The site on this bacterial PIG-L family deacetylase is mostly helical and largely polar, with acids, lysines and asparagines interspersed among a few aliphatic side chains. A binder, here a nanobody, must offer such a surface partners that can compete with water.

Target sequence: MSTILVIAPHPDDETLGCGGTLLRHKDNGDDIHWLIVTEMTVEHGFTQERINNREKEINEVANLYGFDSVSKLGFPTARLDTVPVEKLVQQIGETIHRIRPDIIYLPYPGDIHSDHKFVFESGLSCTKWFRYSYIKRILVYETLSETEFGINPSNIKFTPNVYVDITRYLDQKIEIMKVFKSEMGEYPFPRSDQAIKALSAYRGATSGFPFAESFMLIKEVM

Starting nanobody sequence: QVQLVESGGGLVQPGGSLRLSCAASGFTFKDYRMYWVRQAPGKGPEWLSHMTGSERSTKYTDSVKGRFTISRDNAKNTLYLQMNSLKPDDTAVYYCVAKYLADPDKNYWGQGTQVTVSS

Computed backbone of the complex, before any changes:
């Protein structure tokens, strides 16, 4: 039994990158924990109706996965560049200490959405063995609609070296993603049933499964 | 009006069994993680078990693991605790607790039901 923490800049990133893998962890008897870094606020132009609907979506998704906890840091969405790095690191670190995870999933820093870079860097700062001795594996997930648009040629590319068979979980992943109604669209929109299945099939073909999710393993301590 | 009403407590001999129920109203039951918590005289609260609305996450503290079973019927808005192989140390007031995963301020407690295990 392992204790899993997925760190998502926004609600839905964890499902796009890790949805099948999270379901697989739960079926294997692991504890799964969800850290959401940002939120929508009226101050930054979101309607109260949209904010309320997102809370209901988060709760429904948490129940569908069977998440053992949900933590919300409340930083402003799309504005992590305005947040003192020290505060972001401190609050992520406090959550990690409370949960004591064996395995952490982080977003890919080369993603086009800048919040992903800040979450990756701050999350990685909370992994030194003498402060966080319980962390054994750190993986980075790709995010459909974000990773493939991170095309700066000076960036290290997303280069997966871990593949997880999600064949049994793909339909559930898609149904969970549909809870985030405003995030899904009709193909060729990248967050669509067809695009999610296509990425999973591509990673599956790379690894000998019908469908897979892929990750970059950054560190493992055995 | 949120209500959690526990029932099924009572006096039982060591080795016996009881089934506790918690009837919930005033909120959407399937959206809440449900807990059983007990408090023995002179001790702090002990969080025994919980179950999410999807029923994918079930947890037990070591003192009751293998003897107690948490379950829920979302159609009847009812939480259950089947307690087997009861011991004198299980004597306590048992509380039903409901928590909304996405909002930590939405926590509700029942009034409790007494369980006494004695020969």
């Amino acid at each position: 039994m392992s204790t899993i923490l997925v760190i998502a800049p926004h609600p839905d990133d964890e499902t796009l990158g890790c949805g099948g893998t999270l379901l697989r962890h739960k079926d294997n008897g692991d504890d799964i924990h969800w850290l959401i870094v940002t939120e929508m606020t009226v101050e930054h132009g979101f309607t109260q109706e949209r904010i309320n609907n997102r809370e209901k979506e988060i709760n429904e998704v948490a129940n569908l996965y069977g998440f053992d906890s949900v933590s919300k840091l409340g930083f402003p969405t799309a504005r992590l560049d305005t947040v003192p790095v020290e505060k972001l690191v401190q609050q992520i670190g406090e959550t990690i200490h409370r949960i004591r995870p064996d395995i952490i999933y982080l977003p890919y820093p080369g993603d086009i959405h800048s919040d992903h870079k800040f979450v990756f860097e701050s999350g990685l700062s909370c992994t030194k063995w003498f402060r966080y001795s319980y962390i054994k594996r750190i993986l980075v997930y790709e995010t459909l609609s974000e990773t493939e648009f991170g095309i700066n040629p000076s960036n290290i590319k997303f280069t997966p070296n871990v593949y997880v068979d999600i064949t049994r979980y793909l339909d559930q992943k898609i149904e969970i993603m549909k809870v985030f109604k405003s995030e899904m669209g009709e193909y060729p929109f990248p967050r669509s049933d067809q695009a999610i299945k296509a990425l999973s099939a591509y990673r599956g073909a790379t690894s000998g499964f019908p469908f897979a999710e892929s990750f970059m393993l950054i560190k493992e301590v055995m | 009006q949120v209500q959690l009403v526990e029932s099924g407590g009572g006096l039982v001999q060591p080795g016996g069994s009881l089934r506790l129920s918690c009837a919930a109203s005033g909120f959407t039951f399937k959206d809440y993680r449900m807990y059983w918590v007990r408090q023995a005289p002179g001790k702090g609260p002990e969080w025994l078990s919980h179950m999410t609305g999807s029923e994918r996450s079930t947890k037990y503290t070591d003192s009751v693991k293998g003897r107690f079973t948490i379950s829920r019927d979302n159609a009847k808005n009812t939480l259950y605790l089947q307690m087997n192989s009861l011991k004198p140390d299980d004597t306590a007031v048992y509380y039903c607790v409901a928590k909304y995963l996405a909002d930590p301020d939405k926590n509700y407690w029942g009034q409790g039901t007494q369980v006494t295990v004695s020969s």

All structures and outcomes are computed rather than measured, and each effect reflects how a structure prediction model scores the interface. Residues are numbered sequentially along each chain, not by an antibody convention.

## Round 1

Ala102→Leu, in the nanobody's CDR3, is far inferior to the starting design by the score. Alanine lies against target Ile58 and Asn59, and its backbone hydrogen-bonds to Asn59 and Lys72. The leucine variant has no reliable placement, which suggests little room for a larger side chain.

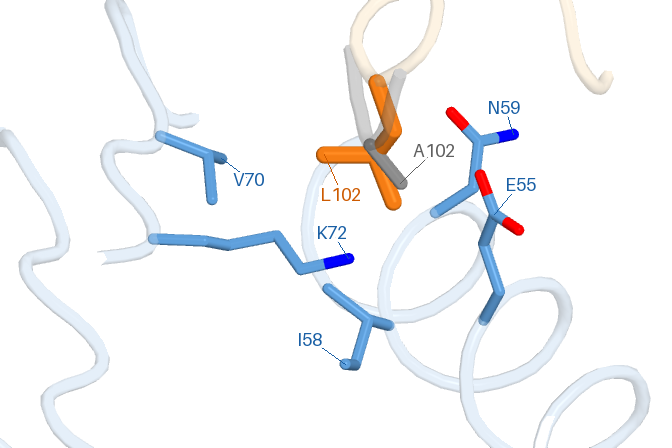
Ala102→Leu near target Ile58, Asn59 and Lys72, with the old side chain gray, the new one orange and target residues blue. These views use one predicted model apiece and draw its polar contacts as dashes; some don't hold up in repeat predictions, and the text doesn't count them.

## Round 2

Tyr100→Thr greatly underperforms in silico. The tyrosine rests on target Glu55 and Asn59, and without it the binding mode becomes uncertain. Threonine is probably too short to cover the same stretch of helix.

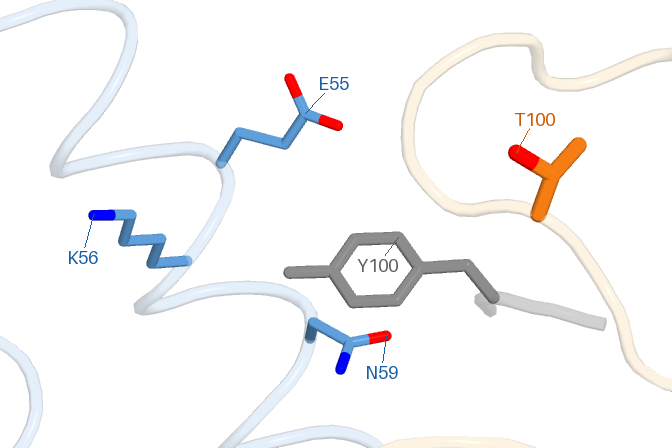
Tyr100→Thr, laid onto the earlier pose, near target Glu55, Lys56 and Asn59.

## Round 3

Asp31→Tyr + Tyr100→Asn + Ala102→Leu is also far inferior by the score. Binder Asp31 ordinarily makes backbone hydrogen bonds to target Asn59 and Asn63, but this variant yields no dependable complex. Leu102, already damaging alone, could suffice to explain the result.

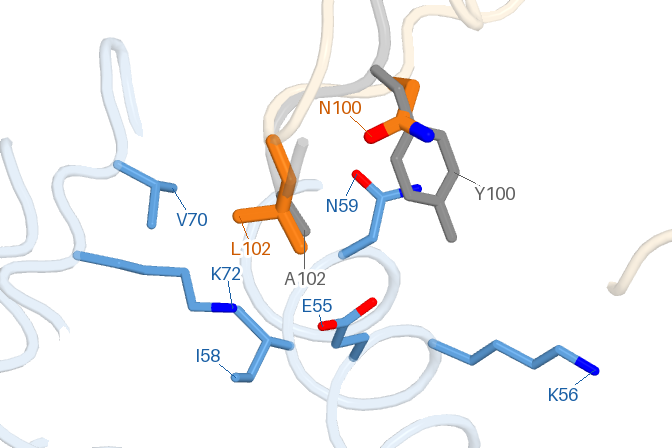
Ala102→Leu and Tyr100→Asn near target Glu55, Ile58, Asn59 and Lys72.

## Round 4

Arg33→Gln, in CDR1, outperforms the starting sequence in silico and becomes the working design. Arginine hydrogen-bonds to the backbone of target Phe67, whereas glutamine only grazes Asn63 and Phe67. Binder Lys59 also comes near the like-charged target Lys26. These contacts do not explain the gain.

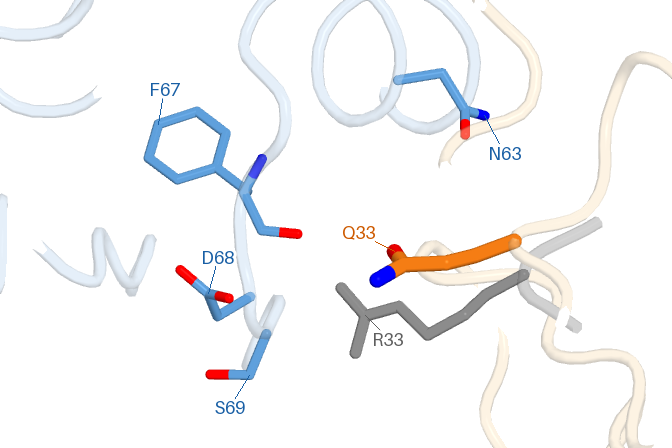
Arg33→Gln beside target Asn63, Phe67 and Asp68.

## Round 5

By the score, Gly53→Asn + Ser57→Arg in CDR2 is inferior to the working design. Position 53 trades a backbone hydrogen bond to target Asn63 for packing, and position 57 trades a hydrogen bond to target Lys26 for a salt bridge with Asp27. Binder Ser54 loses its bond to the Asn63 backbone, and binder Lys59 its salt bridge with target Asp68. The losses apparently outweigh the new ion pair.

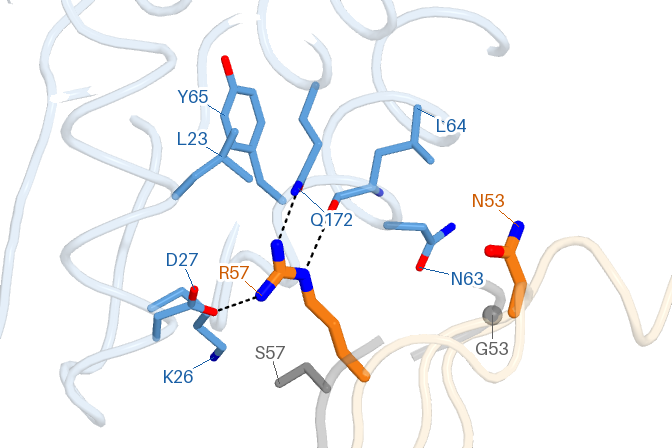
Ser57→Arg and Gly53→Asn near target Lys26, Asp27 and Asn63.

## Round 6

Glu55→Gly + Ser57→Tyr + Thr58→Ser is superior by the score, and all three changes are kept. In place of serine's hydrogen bond, Tyr57 lies across target Lys26, Tyr65 and Gly66, a plausible source of the gain since binder positions 55 and 58 make no lasting contact before or after. Binder Ala102 now also reaches target Glu55. Binder Ser54 loses its bond to Asn63, and Lys59 leaves both target Lys26 and Asp68.

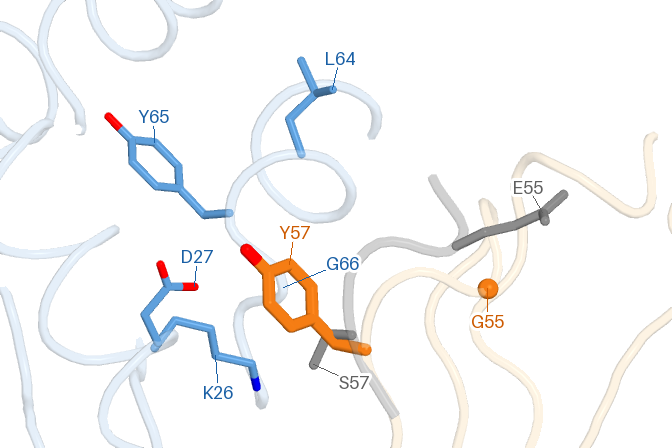
Ser57→Tyr and Glu55→Gly with target Lys26, Tyr65 and Gly66.

## Round 7

His50→Leu underperforms in silico. Histidine only brushes target Asp68, and leucine makes no persistent contact, while binder Lys59 regains its salt bridge with Asp68. The contacts offer no clear reason for the decline.

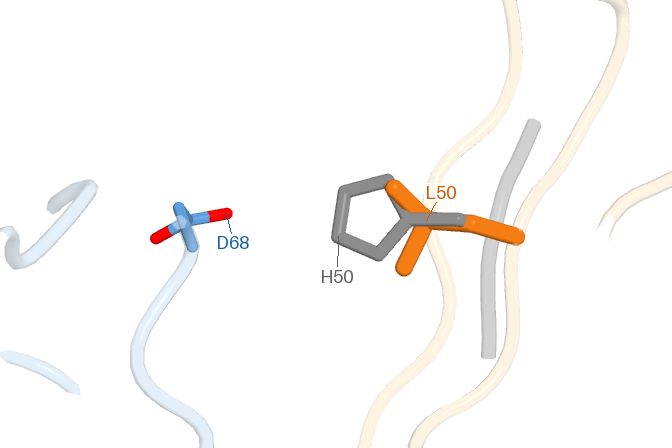
His50→Leu beside target Asp68.

## Round 8

With Gln33→Arg + Tyr57→Thr + Asn107→Asp, the nanobody is far inferior by the score. Arg33 restores the hydrogen bond to the target Phe67 backbone, but Thr57 loses the ring's packing, and position 107 stays out of steady contact. Binder Leu101 and Ala102 also lose contact with target Val70 and Glu55, respectively. Reduced packing is the likely cost.

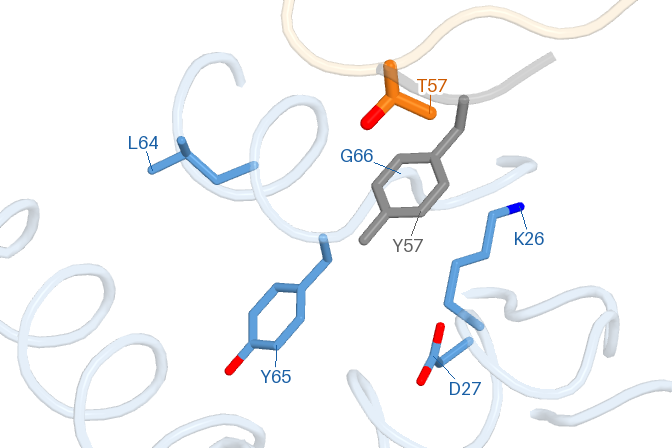
Tyr57→Thr near target Lys26, Tyr65 and Gly66.

## Round 9

Asp31→Asn + His50→Tyr underperforms by a wide margin in silico. Binder Asp31 bonds to target Asn59 and Asn63 through its backbone, and His50 skims target Asp68. The variant cannot be placed with confidence, and neither change can be singled out.

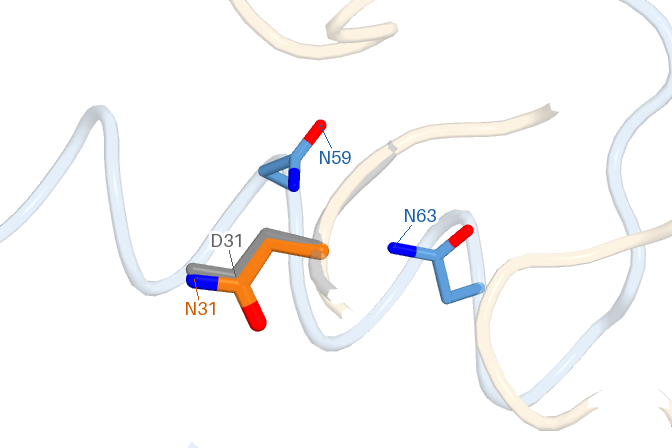
Asp31→Asn, laid onto the earlier pose, beside target Asn59 and Asn63.

## Round 10

Tyr57→Thr alone is far inferior by the score. Packing across target Lys26, Tyr65 and Gly66 shrinks to a glancing contact with Lys26. This isolates the value of Tyr57 and supports its inferred role in rounds 6 and 8.

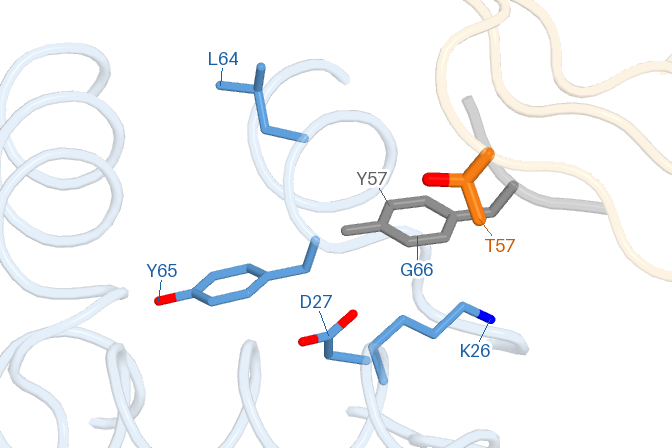
Tyr57→Thr with target Lys26, Asp27, Tyr65 and Gly66.

## Round 11

In silico, Lys59→Leu + Tyr100→Asp + Ala102→Gln greatly underperforms. No trustworthy pose emerges, and each change is suspect. Leucine cannot keep the lysine's salt bridge with target Asp31, Asp100 would put an acid beside target Glu55, and glutamine may crowd the alanine's niche.

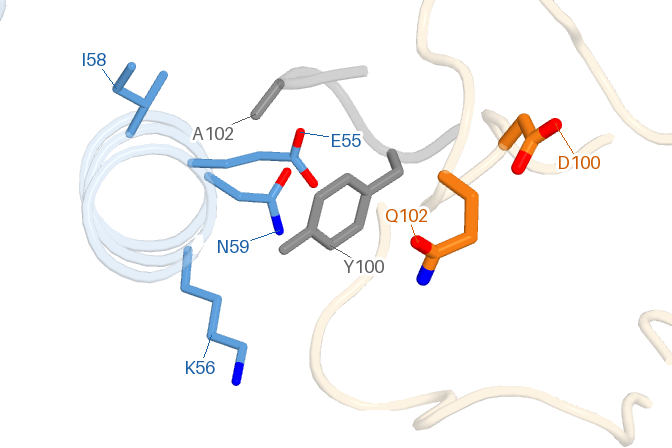
Ala102→Gln and Tyr100→Asp, laid onto the earlier pose, near target Glu55, Ile58 and Asn59.

## Round 12

Tyr57→Phe + Lys59→Arg + Tyr100→Phe is inferior by the score. Both phenylalanines keep the tyrosines' packing partners, and binder Asp103 gains contact with target Glu55. Arg59 forms salt bridges with target Asp31 and Asp68 and bonds to the Asp30 backbone, but approaches Lys26. Charge repulsion or the missing hydroxyls may offset the added contacts.

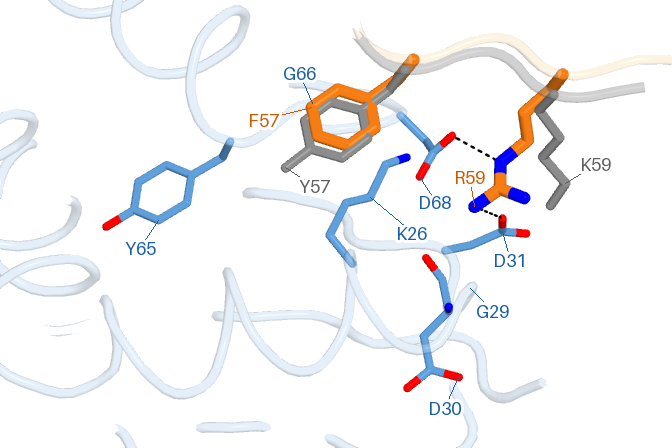
Tyr57→Phe and Lys59→Arg near target Lys26, Asp31, Tyr65 and Asp68.

## Round 13

Leu101→Val + Asp103→Lys underperforms heavily in silico. Valine keeps leucine's backbone bond to target Asn59 and its contacts with Ala62 and Val70. Lys103 turns a like-charge approach to target Glu55 into a salt bridge, but binder Lys106 loses its own bridge to that glutamate and Ala102 loses its packing there. The lysines may compete for one acid, or the β-branched valine may strain the loop.

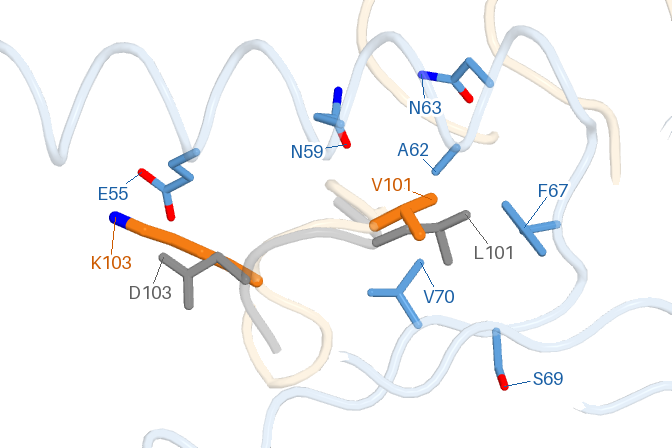
Leu101→Val and Asp103→Lys near target Glu55, Asn59, Ala62 and Val70.

## Round 14

Asp31→Glu + Asp103→Asn outperforms the working design in silico and replaces it. Glu31 keeps the backbone bonds to target Asn59 and Asn63. Neutral Asn103 touches and hydrogen-bonds to target Glu55, where aspartate presented a like charge. Relief of that repulsion is the likelier explanation, although neither change is tested alone.

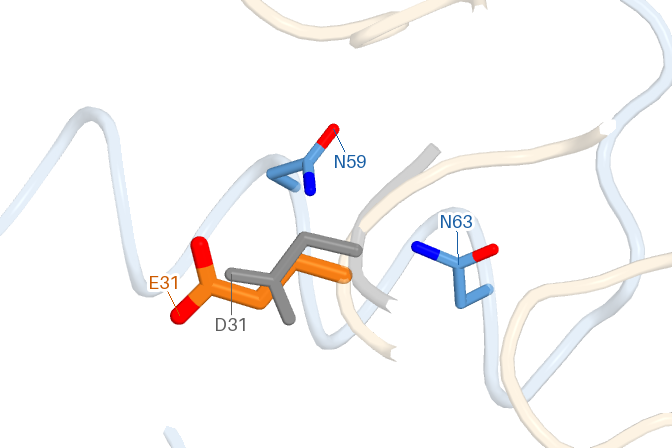
Asp31→Glu beside target Asn59 and Asn63.

## Round 15

His50→Gly + Tyr100→Ser + Leu101→Phe is far inferior by the score. The prediction no longer settles on a binding mode. Losing the ring over target Glu55 and Asn59 may be enough, as in round 2, though phenylalanine could also crowd target Ala62 and Val70, and glycine removes the histidine near Asp68.

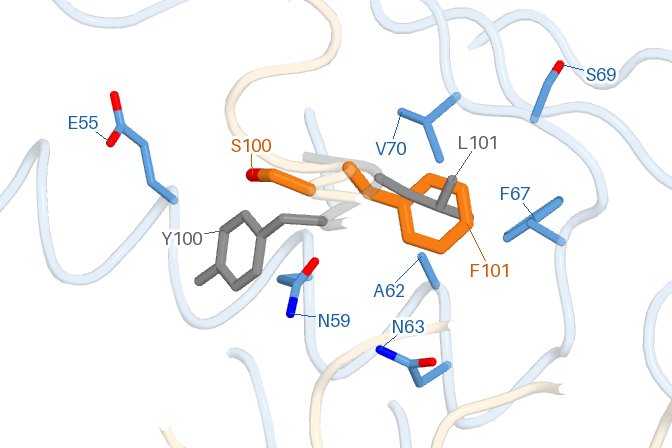
Leu101→Phe and Tyr100→Ser near target Glu55, Asn59, Ala62 and Val70.

## Round 16

Gln33→Lys is roughly equivalent by the score and is not adopted. In the current working design, Gln33 hydrogen-bonds to the backbone of target Phe67. Lysine does the same, so the added charge seems to matter little.

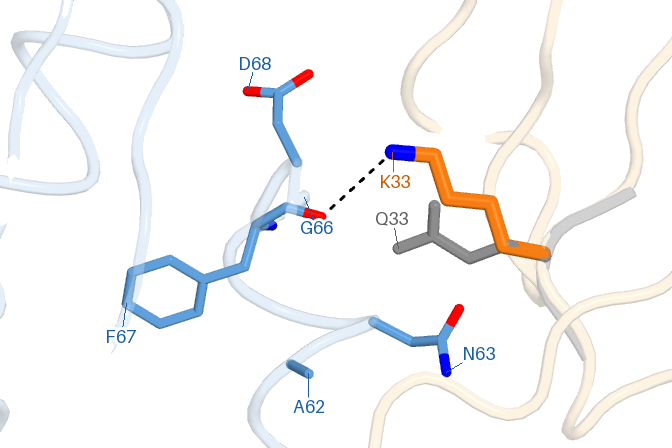
Gln33→Lys beside target Asn63, Phe67 and Asp68.

## Round 17

Gly53→Asp + Ala102→Phe greatly underperforms in silico. Asp53 keeps the backbone bond to target Asn63 and adds packing. Phe102 reaches target Ile36, Ile58, Val70 and Lys72 but forfeits the backbone bonds to Asn59 and Lys72. Binder Glu31 and Gln33 lose their bonds to Asn63 and Phe67, respectively, suggesting that the added bulk displaces the loops.

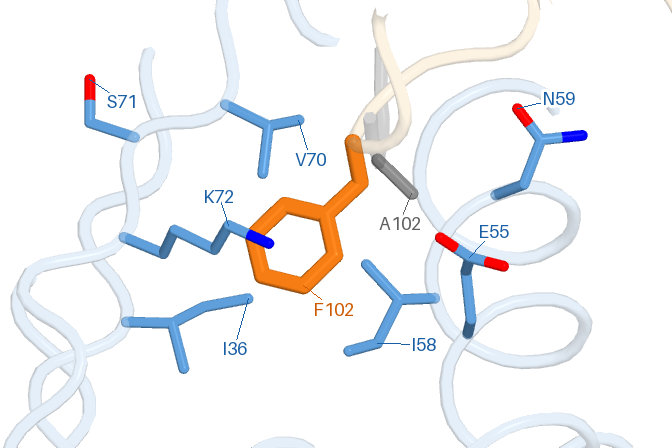
Ala102→Phe near target Ile36, Ile58, Val70 and Lys72.

## The resulting design

The best design is that of round 14, far superior to the start by the score and with a confidently predicted interface. It carries Asp31→Glu + Arg33→Gln + Glu55→Gly + Ser57→Tyr + Thr58→Ser + Asp103→Asn.

Final sequence: QVQLVESGGGLVQPGGSLRLSCAASGFTFKEYQMYWVRQAPGKGPEWLSHMTGSGRYSKYTDSVKGRFTISRDNAKNTLYLQMNSLKPDDTAVYYCVAKYLANPDKNYWGQGTQVTVSS

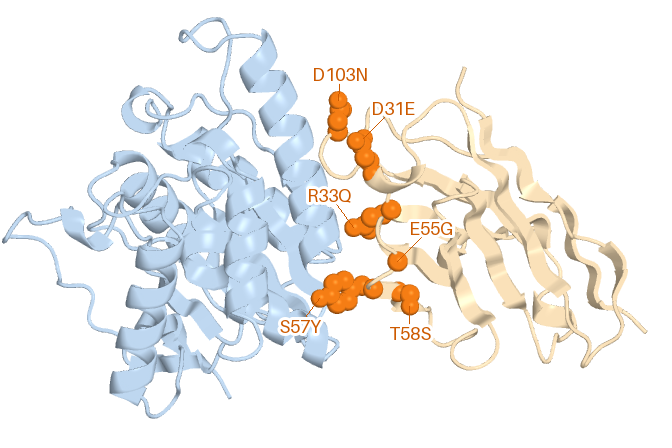
The final complex, with the target pale blue, the binder pale orange and side chains that differ from the start as orange spheres.

The predictions favor a binder whose backbone lies close to the target helix, with positions 31, 53, 101 and 102 sharing hydrogen bonds to target Asn59, Asn63 and Lys72. Two tyrosines supply broad packing: Tyr100 over target Glu55 and Asn59, and Tyr57 over target Lys26, Tyr65 and Gly66. Leucine at 101 covers target Ala62 and Val70, while position 102 is best kept as small as alanine.

Among polar contacts, the favored arrangement pairs binder Lys59 with target Asp31, and a neutral Asn103 plus Lys106 with target Glu55. Glutamine or lysine serves at 33, and histidine is preferred to leucine at 50. The predictions argue most clearly against bulk at 102 and against removing either aromatic ring. They also caution against adding a salt bridge at the expense of existing packing or hydrogen bonds.